# Reading side-chain changes in a nanobody designed against RlmB

The target is the bacterial 23S rRNA (guanosine(2251)-2'-O)-methyltransferase RlmB: MSRFSRAKKVHGQTVEGRRAVLESLRAGRDIEKLVMVEDVELGPQLQEIVMLASEAGIDVEAVSRKELDAQSRTKKNQGVIAVVPDPRYHEPEDLLLGAETGDQPPMLVMLDGIQDPHNLGAIARTADAVGAHGMIIPERRAVGITAGAVRASAGALEHVKVSKVTNLNRTIERLKEIGMTVVGLDAEGDVEYTDADYTGPVVIVVGSEGNGLSRLVRENCDQIASIPMAGQLSSLNASVSAGLVLYEAFRQRRA

The starting binder is a 119-residue nanobody: QVQLQESGGGLVQAGGSLRLSCAASGYTVKTNNNGWYRQAPGKEREFVAAIYKGGYLLYADSVKGRFTISRDNAKNTVYLQMNSLKPEDTAVYYCAANQTSSSPSSIYWGQGTQVTVSS

A model of the two together, with the target as the first chain:
């Protein structure tokens, strides 16, 4: 007689850890199920996780520690994993309708050559914090929405829409036809970053730490902004550079 | 459940006008971002216009000065007034809404309405 002895391992994406799972639930993310260790004390975070899952009708599966770790990709699951669908990417023009703070002109962040998931996650976290309407990444020579990026974003990638495009330069041209201004960040910029105008529809382009903006992307920008440096180093971490410019844009839009 | 229903499409001569309507249910137009997109045969969907919950208006360069997006919050309806129509405006027009109260933000689409501009 046949018996079902099927693998319990889920092959979709997972969100692991109490904070990340909580942020996913608060965001109303499409979650297929939660998997939790069966003998855990329910502190405030876990109590909220269970409450939000119940309210959303999300199944909660209690399993042994061994079973949970078998489904875990990180070993830092803190007793809870959310199983989620594969990442949802959007078309670049769809980002224009924005997020929860969509009472401002569009602000998009474009990444040119960012391959480190920690930088992607950190930039997404800042983009969420300032109410940017979305992020654009290329298909090649770039990191996508991986478990590492989601974890580094502290849940921001649940809120921020991401578009994955085959050609950054064509995308820039299309966004300009909509009336967006394109401001690139590069150490050898034409203006200081605080002197660029971020109060209208804007695309902020962030380049890699070592190589900056690719040549054609740089040529397609309307302005190239620099962050002044007083020390011996010629560049900042990409996520730090993005954070400075995004918060300058935020400051200008609040004035 | 969010539903968007477009109306007002049809056949019109070049230089003519049409007014598209998008009746919304399951969300409130006033507190969300709303837009119009269009897709011609064999082409990618393209942005036309948006009205943001705070009242900011955004238009694609190809329609500036000819198209006007507006909303009637009492009727929970978004409009696209299209004047000085050109054959290049021929497309299926889609109403879109970003329900900003949901996360991840969801974009909802209507079924579309055909606009045909004859020369």
């Amino acid at each position: 007689m046949s018996r079902f002895s099927r693998a319990k391992k889920v092959h979709g994406q997972t969100v692991e850890g109490r904070r990340a799972v909580l942020e996913s639930l608060r965001a109303g993310r499409d979650i297929e199920k939660l998997v939790m260790v069966e003998d855990v004390e329910l502190g405030p975070q876990l109590q909220e996780i269970v409450m939000l899952a119940s309210e959303a009708g999300i199944d909660v599966e209690a399993v042994s520690r061994k079973e949970l770790d078998a489904q875990s990709r990180t070993k830092k699951n803190q007793g809870v994993i959310a199983v989620v669908p594969d990442p949802r990417y959007h078309e670049p023009e769809d980002l224009l309708l924005g997020a929860e703070t969509g009472d401002q002109p569009p602000m998009l962040v474009m990444l040119d050559g960012i391959q480190d998931p920690h930088n992607l996650g950190a930039i997404a976290r800042t983009a969420d914090a300032v109410g940017a309407h979305g992020m654009i990444i290329p298909e090649r020579r770039a990191v996508g929405i991986t478990a590492g990026a989601v974890r580094a974003s502290a849940g921001a990638l649940e809120h921020v829409k991401v578009s994955k495009v085959t050609n950054l330069n064509r995308t820039i041209e299309r966004l300009k036809e909509i009336g967006m201004t394109v401001v690139g960040l590069d150490a050898e910029g034409d203006v200081e970053y605080t002197d660029a105008d971020y109060t209208g529809p804007v695309v902020i382009v962030v380049g890699s730490e070592g190589n900056g903006l690719s040549r054609l992307v740089r040529e397609n920008c309307d302005q190239i902004a620099s962050i002044p440096m007083a020390g011996q180093l010629s560049s900042l971490n990409a996520s730090v550079s993005a954070g400075l410019v995004l918060y300058e844009a935020f400051r200008q839009r609040r004035a | 459940q969010v539903q968007l229903q477009e109306s007002g499409g049809g056949l019109v001569q070049a230089g003519g006008s049409l007014r598209l309507s998008c009746a919304a249910s399951g969300y409130t137009v006033k507190t969300n971002n709303n837009g119009w997109y269009r897709q011609a045969p064999g082409k990618e969907r393209e942005f036309v216009a948006a009205i943001y919950k705070g009242g900011y208006l955004l238009y694609a360069d190809s329609v500036k000065g000819r198209f006007t997006i507006s909303r009637d919050n009492a009727k929970n309806t978004v409009y696209l007034q299209m004047n000085s129509l050109k054959p290049e405006d021929t497309a299926v027009y889609y109403c879109a809404a970003n329900q900003t109260s949901s996360s991840p933000s969801s974009i909802y689409w209507g079924q579309g309405t055909q606009v045909t501009v004859s020369s």

The site centres on target residues E93 to P106, where a helix carrying L96 and L97 runs into a loop. Target I178 adds hydrophobic surface, and charged target residues such as D94, K161 and R174 lie around it. The nanobody meets this site with all three CDRs and part of its framework. Numbering is sequential along each chain and follows no antibody scheme.

All structures here are computed, and every statement about binding is a prediction from them, not a measurement. Each variant is made from and compared with the parent sequence, meaning the best design so far.

## 1. N98Y and S103G

Together, the CDR3 changes N98Y and S103G are predicted to impair binding severely. In the parent sequence, binder N98 hydrogen bonds to the backbone of target L97 and G98 and rests against L97. Binder S103 touches target A27 and shares a backbone hydrogen bond with G28.

The variant has no reliable modelled pose, so its contacts are unknown. A bulky tyrosine probably cannot reproduce the short reach of the asparagine amide, but the added flexibility of glycine could also contribute.

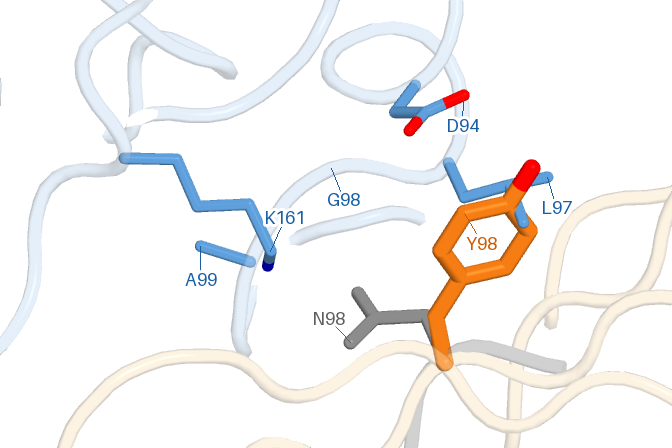
N98Y is laid onto the earlier pose near target L97 and G98, with the old side chain gray, the new one orange and target residues blue. Throughout, dashed lines are the polar contacts of just the one model drawn; the text counts only contacts that most of the models share.

## 2. S106D

S106D, in CDR3, is predicted to be tolerated, scoring about level with the parent sequence, and is not carried forward. The binder's serine has no consistent target contact, while aspartate forms a salt bridge with target R88. Exposed charges must shed water to pair, which may explain why the new contact brings no clear gain.

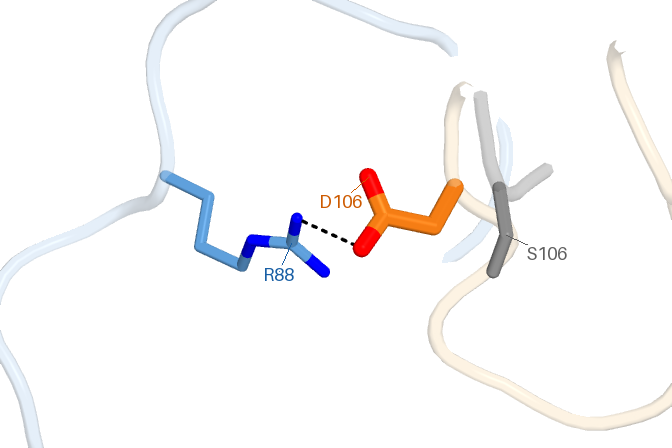
S106D is shown with target R88.

## 3. Y52T and N98M

This variant combines Y52T in CDR2 with N98M in CDR3 and scores far below the parent sequence. Binder Y52 normally lies against target L96 and P106 and hydrogen bonds to the L96 backbone. Threonine has much less reach, and methionine lacks the amide that binder N98 offers the target backbone. Either loss could matter, but the variant cannot be placed with confidence.

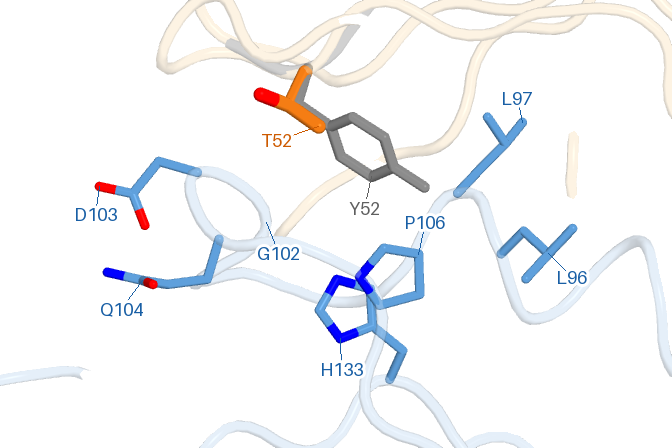
Y52T is overlaid on the earlier pose beside target L96, P106 and H133.

## 4. Y52F and A97F

Pairing Y52F with the CDR3 change A97F is predicted to be strongly damaging. Phenylalanine keeps the ring at binder position 52 but has no hydroxyl to offer the backbone of target L96. Binder A97 only grazes target L97, and a large ring there may crowd its surroundings. No dependable pose emerges, and the two effects cannot be separated.

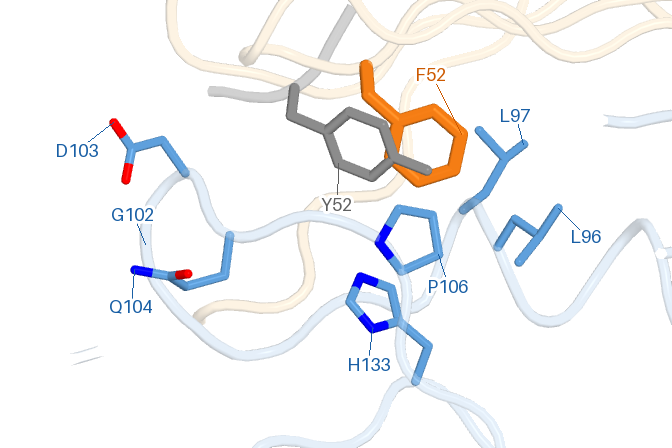
Y52F is shown among target L96, L97, P106 and H133.

## 5. K53S

K53S, in CDR2, is predicted to improve binding and joins the parent sequence. The binder's lysine makes only glancing contact with target E100 and G102, whereas serine hydrogen bonds to the G102 backbone. A short polar side chain seems to suit this loop better than a long, flexible one. The gain comes even though binder Y52 loses its packing against target L96 in this model.

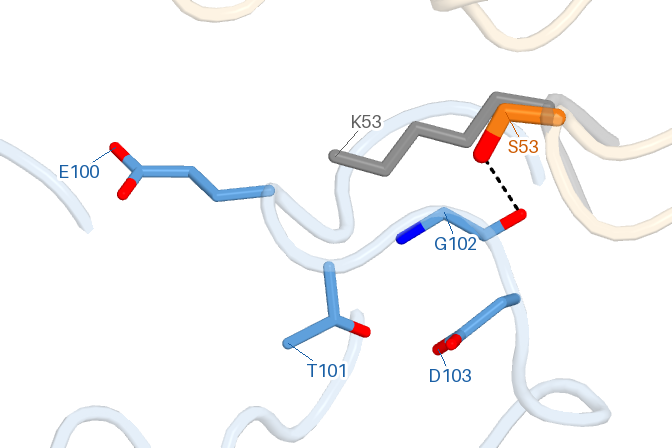
K53S is shown beside target E100, T101, G102 and D103.

## 6. Q99V and S106D

With Q99V and S106D in CDR3, the variant scores above the parent sequence, and both changes are kept. Binder position 106 goes from brushing target K161 to forming a salt bridge with R88. Neither glutamine nor valine at binder position 99 holds a target contact. Elsewhere, binder Y52 gains packing against target H133 and binder Y56 against target Q104 and P106, while binder S105 loses its hydrogen bond to target K161.

S106D alone makes little difference in variant 2, so the salt bridge is an incomplete explanation. Valine might influence the shape of CDR3, or aspartate might count for more alongside K53S.

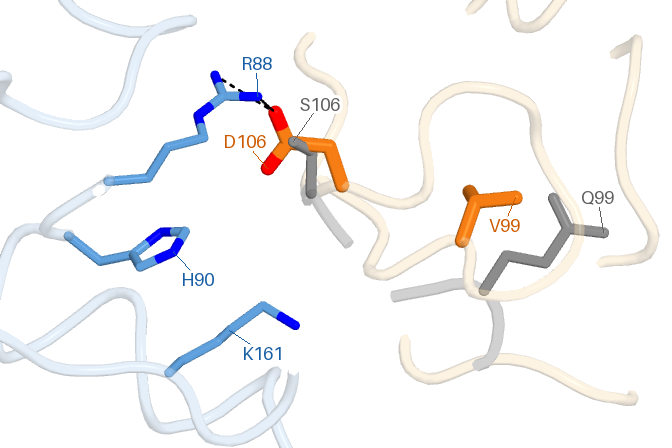
S106D and Q99V are shown with target R88, H90 and K161.

## 7. Y52R and L58Y

The CDR2 pair Y52R and L58Y is predicted to impair binding greatly. In the current parent sequence, binder Y52 contacts target L96, G102, P106 and H133, and binder L58 sits against target L96, P106 and I178. The variant yields no trustworthy pose. Bringing both a charge and extra bulk to this largely hydrophobic patch is a plausible cause.

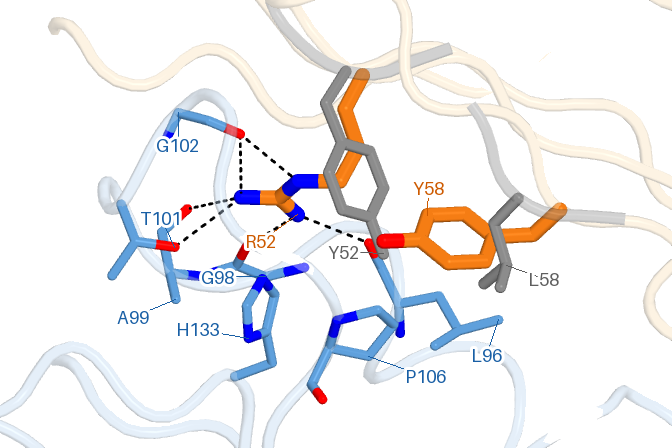
Y52R and L58Y are shown with target L96, G102, P106 and H133.

## 8. L58V

L58V scores below the parent sequence. The binder's leucine spans target L96, P106 and I178, but the shorter valine reaches only P106. Its neighbours adjust: binder Y52 and Y56 gain hydrogen bonds to target H133 and D103, respectively, yet both lose contact with target P106. Hydrophobic character alone appears insufficient here without the length to cover the patch.

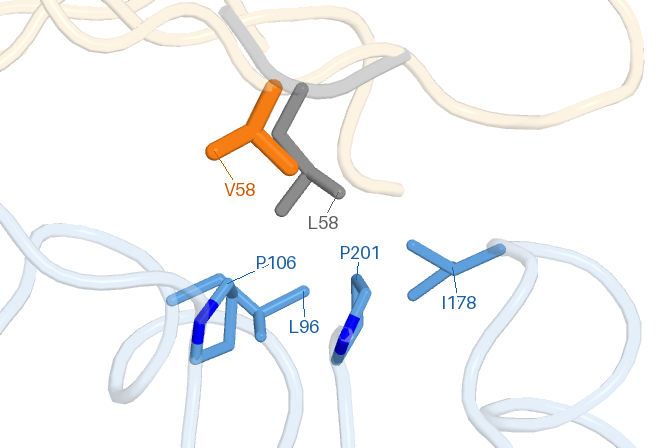
L58V is shown with target L96, P106, I178 and P201.

## 9. Y52T

On its own, Y52T is predicted to be highly damaging. It removes the binder ring that contacts target L96, G102, P106 and H133, and no convincing pose remains. Threonine is probably too short to fill that space or reach the L96 backbone. This change could account for the result of variant 3, although that does not show N98M to be harmless.

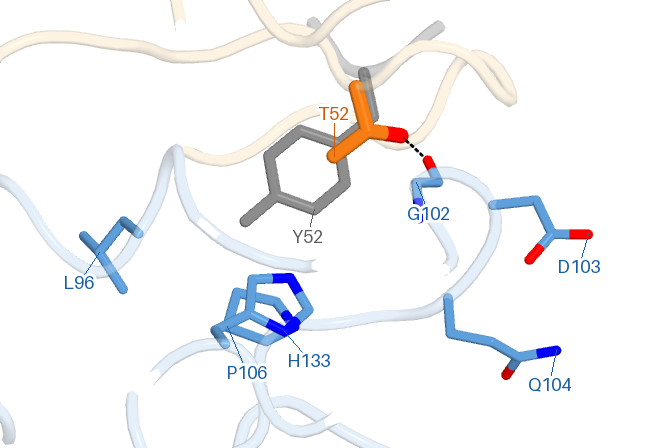
Y52T is shown among target L96, G102, P106 and H133.

## 10. G35A and N98S

Combining G35A in CDR1 with N98S gives a variant that scores far below the parent sequence. Binder A35 packs against target L97, which glycine hardly reaches. Binder S98 keeps the packing against target L97 and the hydrogen bond to G98, but loses the bond to the L97 backbone and the packing against G98.

CDR2 also loosens, with binder G54 losing its bond to target G102 and binder Y56 leaving target Q104 and P106. The added methyl may displace the binder, the serine may anchor it less well, or both.

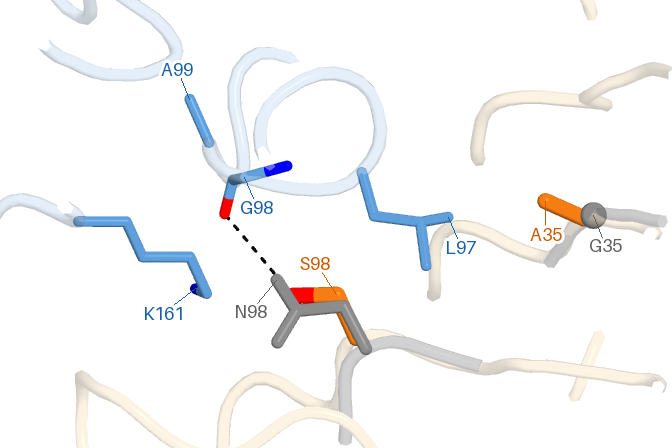
N98S and G35A are shown near target L97, G98 and A99.

## 11. N33V and D106G

N33V in CDR1, together with D106G, is predicted to impair binding sharply. Binder N33 hydrogen bonds to the backbone of target L97 and A99, while valine retains only the packing against L97. Glycine at binder position 106 gives up the salt bridge to target R88, and the bridge from binder E44 to target R170 also disappears. Lost polar contacts are a likely cause, but each change's share is unknown.

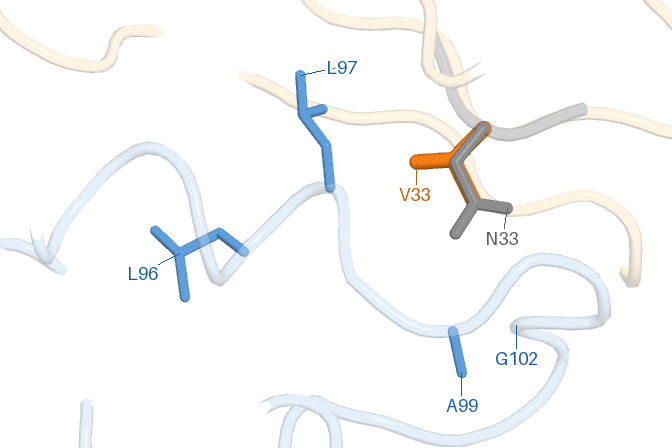
N33V is shown with target L96, L97, A99 and G102.

## 12. Y56N

The CDR2 change Y56N scores far below the parent sequence. The binder's tyrosine lies along target D103, Q104, P105 and P106, and asparagine replaces all of that with a hydrogen bond to the D103 backbone. Binder Y52, G54 and L58 lose contacts too. Aromatic rings pack well against proline, so this tyrosine probably helps seat the whole of CDR2.

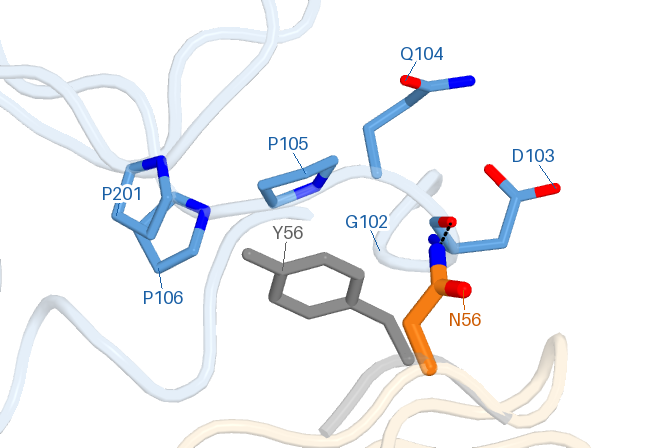
Y56N is shown beside target D103, Q104, P105 and P106.

## 13. Y52N and D106T

Y52N with D106T is predicted to be damaging. Binder N52 trades the tyrosine's packing and its bond to target L96 for hydrogen bonds to the backbone of target G102 and Q104. Binder T106 loses the salt bridge to target R88 and only skims K161, which now hydrogen bonds with binder S105. The new polar contacts apparently fall short of replacing the old interactions.

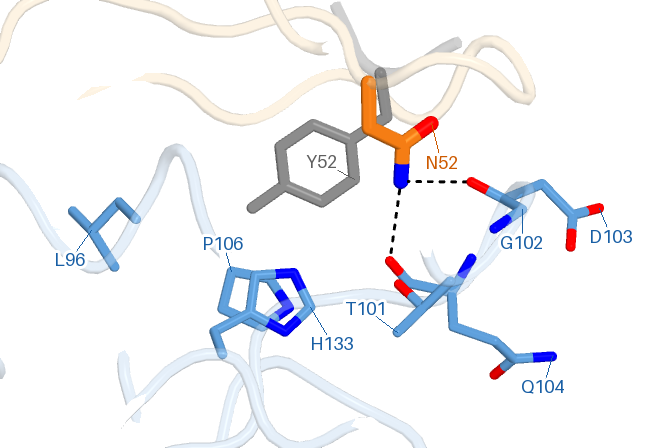
Y52N is shown with target L96, G102, Q104 and P106.

## 14. G54R

G54R, in CDR2, is predicted to impair binding. Binder G54 shares a backbone hydrogen bond with target G102. Arginine instead lies against target D103 and forms a salt bridge with it, while binder Y56 loses contact with target D103 and Q104. Glycine may permit a close fit between the two loops that is worth more than the charge pair.

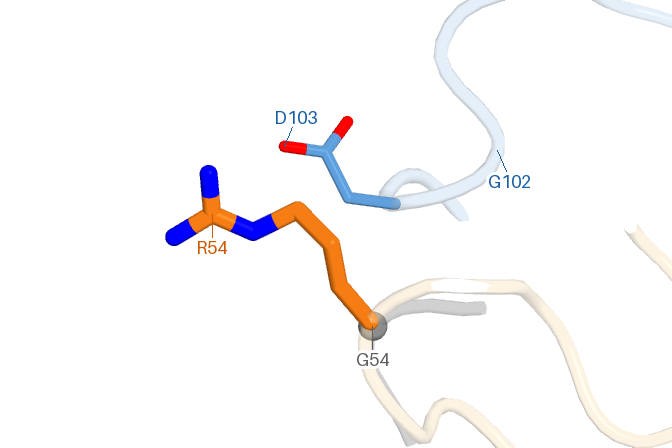
G54R is shown next to target G102 and D103.

## 15. Y52N

Alone, Y52N scores below the parent sequence, so the decline in variant 13 does not require D106T. Binder N52 again bonds to the backbone of target G102 and Q104, and here also touches D103, but it loses the tyrosine's contacts with target L96, P106 and H133. The penalty is smaller than for threonine, perhaps because the amide finds substitute hydrogen bonds.

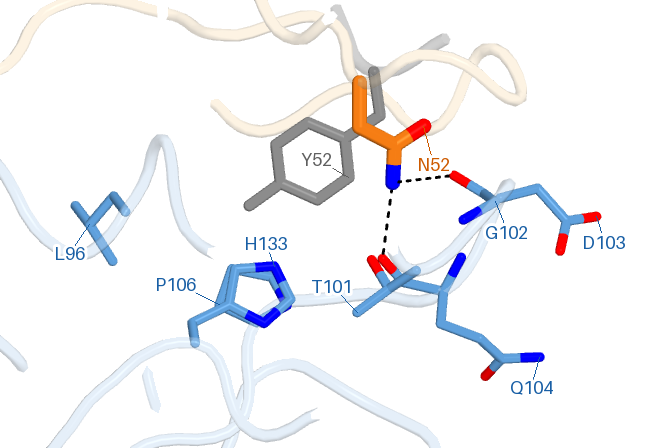
Y52N is shown among target L96, G102, D103, Q104 and H133.

## 16. G35I and G55L

Replacing two binder glycines, through G35I in CDR1 and G55L in CDR2, is predicted to be severely damaging. In the parent sequence they make only marginal contact with target L97 and G102, respectively. The variant's placement is too uncertain to read contacts from. Large side chains may lack room or distort the binder's backbone at either position.

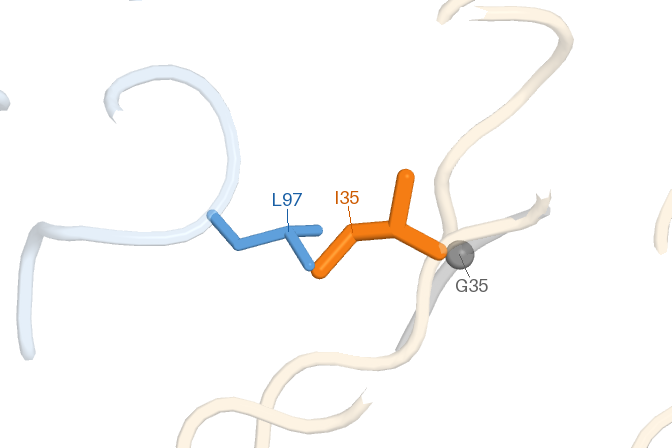
G35I is laid onto the earlier pose beside target L97.

## 17. Y59W

Y59W, in CDR2, is predicted to be tolerated but brings no clear advantage, so the parent sequence stays. Both tyrosine and tryptophan merely brush target I178, which suggests that this binder side chain contributes little to the interface.

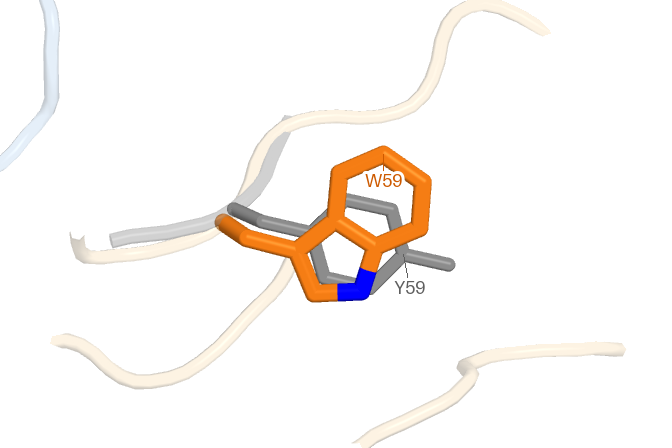
Y59W is shown with no target residue close enough to draw.

## What this target wants from a binder

The best design is variant 6, which carries K53S, Q99V and S106D and scores far above the start: QVQLQESGGGLVQAGGSLRLSCAASGYTVKTNNNGWYRQAPGKEREFVAAIYSGGYLLYADSVKGRFTISRDNAKNTVYLQMNSLKPEDTAVYYCAANVTSSSPSDIYWGQGTQVTVSS

Its interface is modelled with confidence, though real binding remains untested.

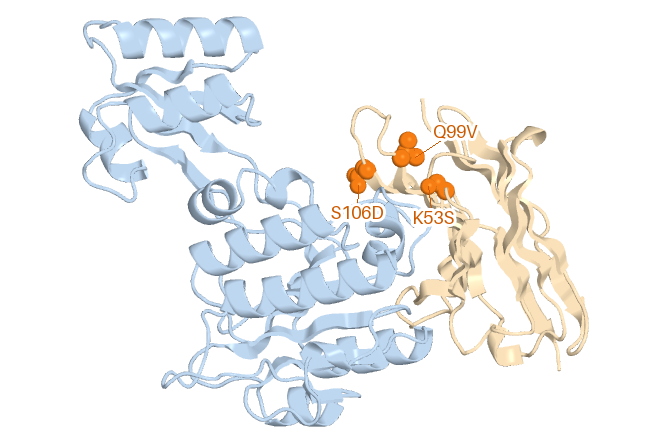
The final complex is shown with the target pale blue, the binder pale orange and the side chains changed by K53S, Q99V and S106D as orange spheres.

The predictions favor broad packing over target L96, P105, P106 and I178. Single changes give the clearest support to three binder residues: Y52, which combines a ring with a hydrogen bond to the target backbone, Y56 along the prolines, and L58, which reaches across the hydrophobic patch. Every smaller replacement tried at these positions scores lower. Next to target G102, the preference is for small residues, with serine at binder position 53 and glycine at 54. In the final model, it is G54 that holds the hydrogen bond to that target residue.

Around target L97, the models favor short amides at binder positions 33 and 98 that can bond to the backbone, and no added bulk at binder positions 35 and 97. That evidence is less direct because it comes from paired changes, as does the support for binder G55, V99 and D106, the last pairing with target R88. The binder's framework, which is never varied, supplies aromatic packing from Y37, F47 and W109, plus salt bridges from E44 to target R170 and R174 and from R45 to target D94.

The main thing the predictions argue against is giving up close packing or a backbone hydrogen bond to gain a new polar contact. Y52N, Y56N and G54R each create an attractive-looking interaction, and each is predicted to impair binding.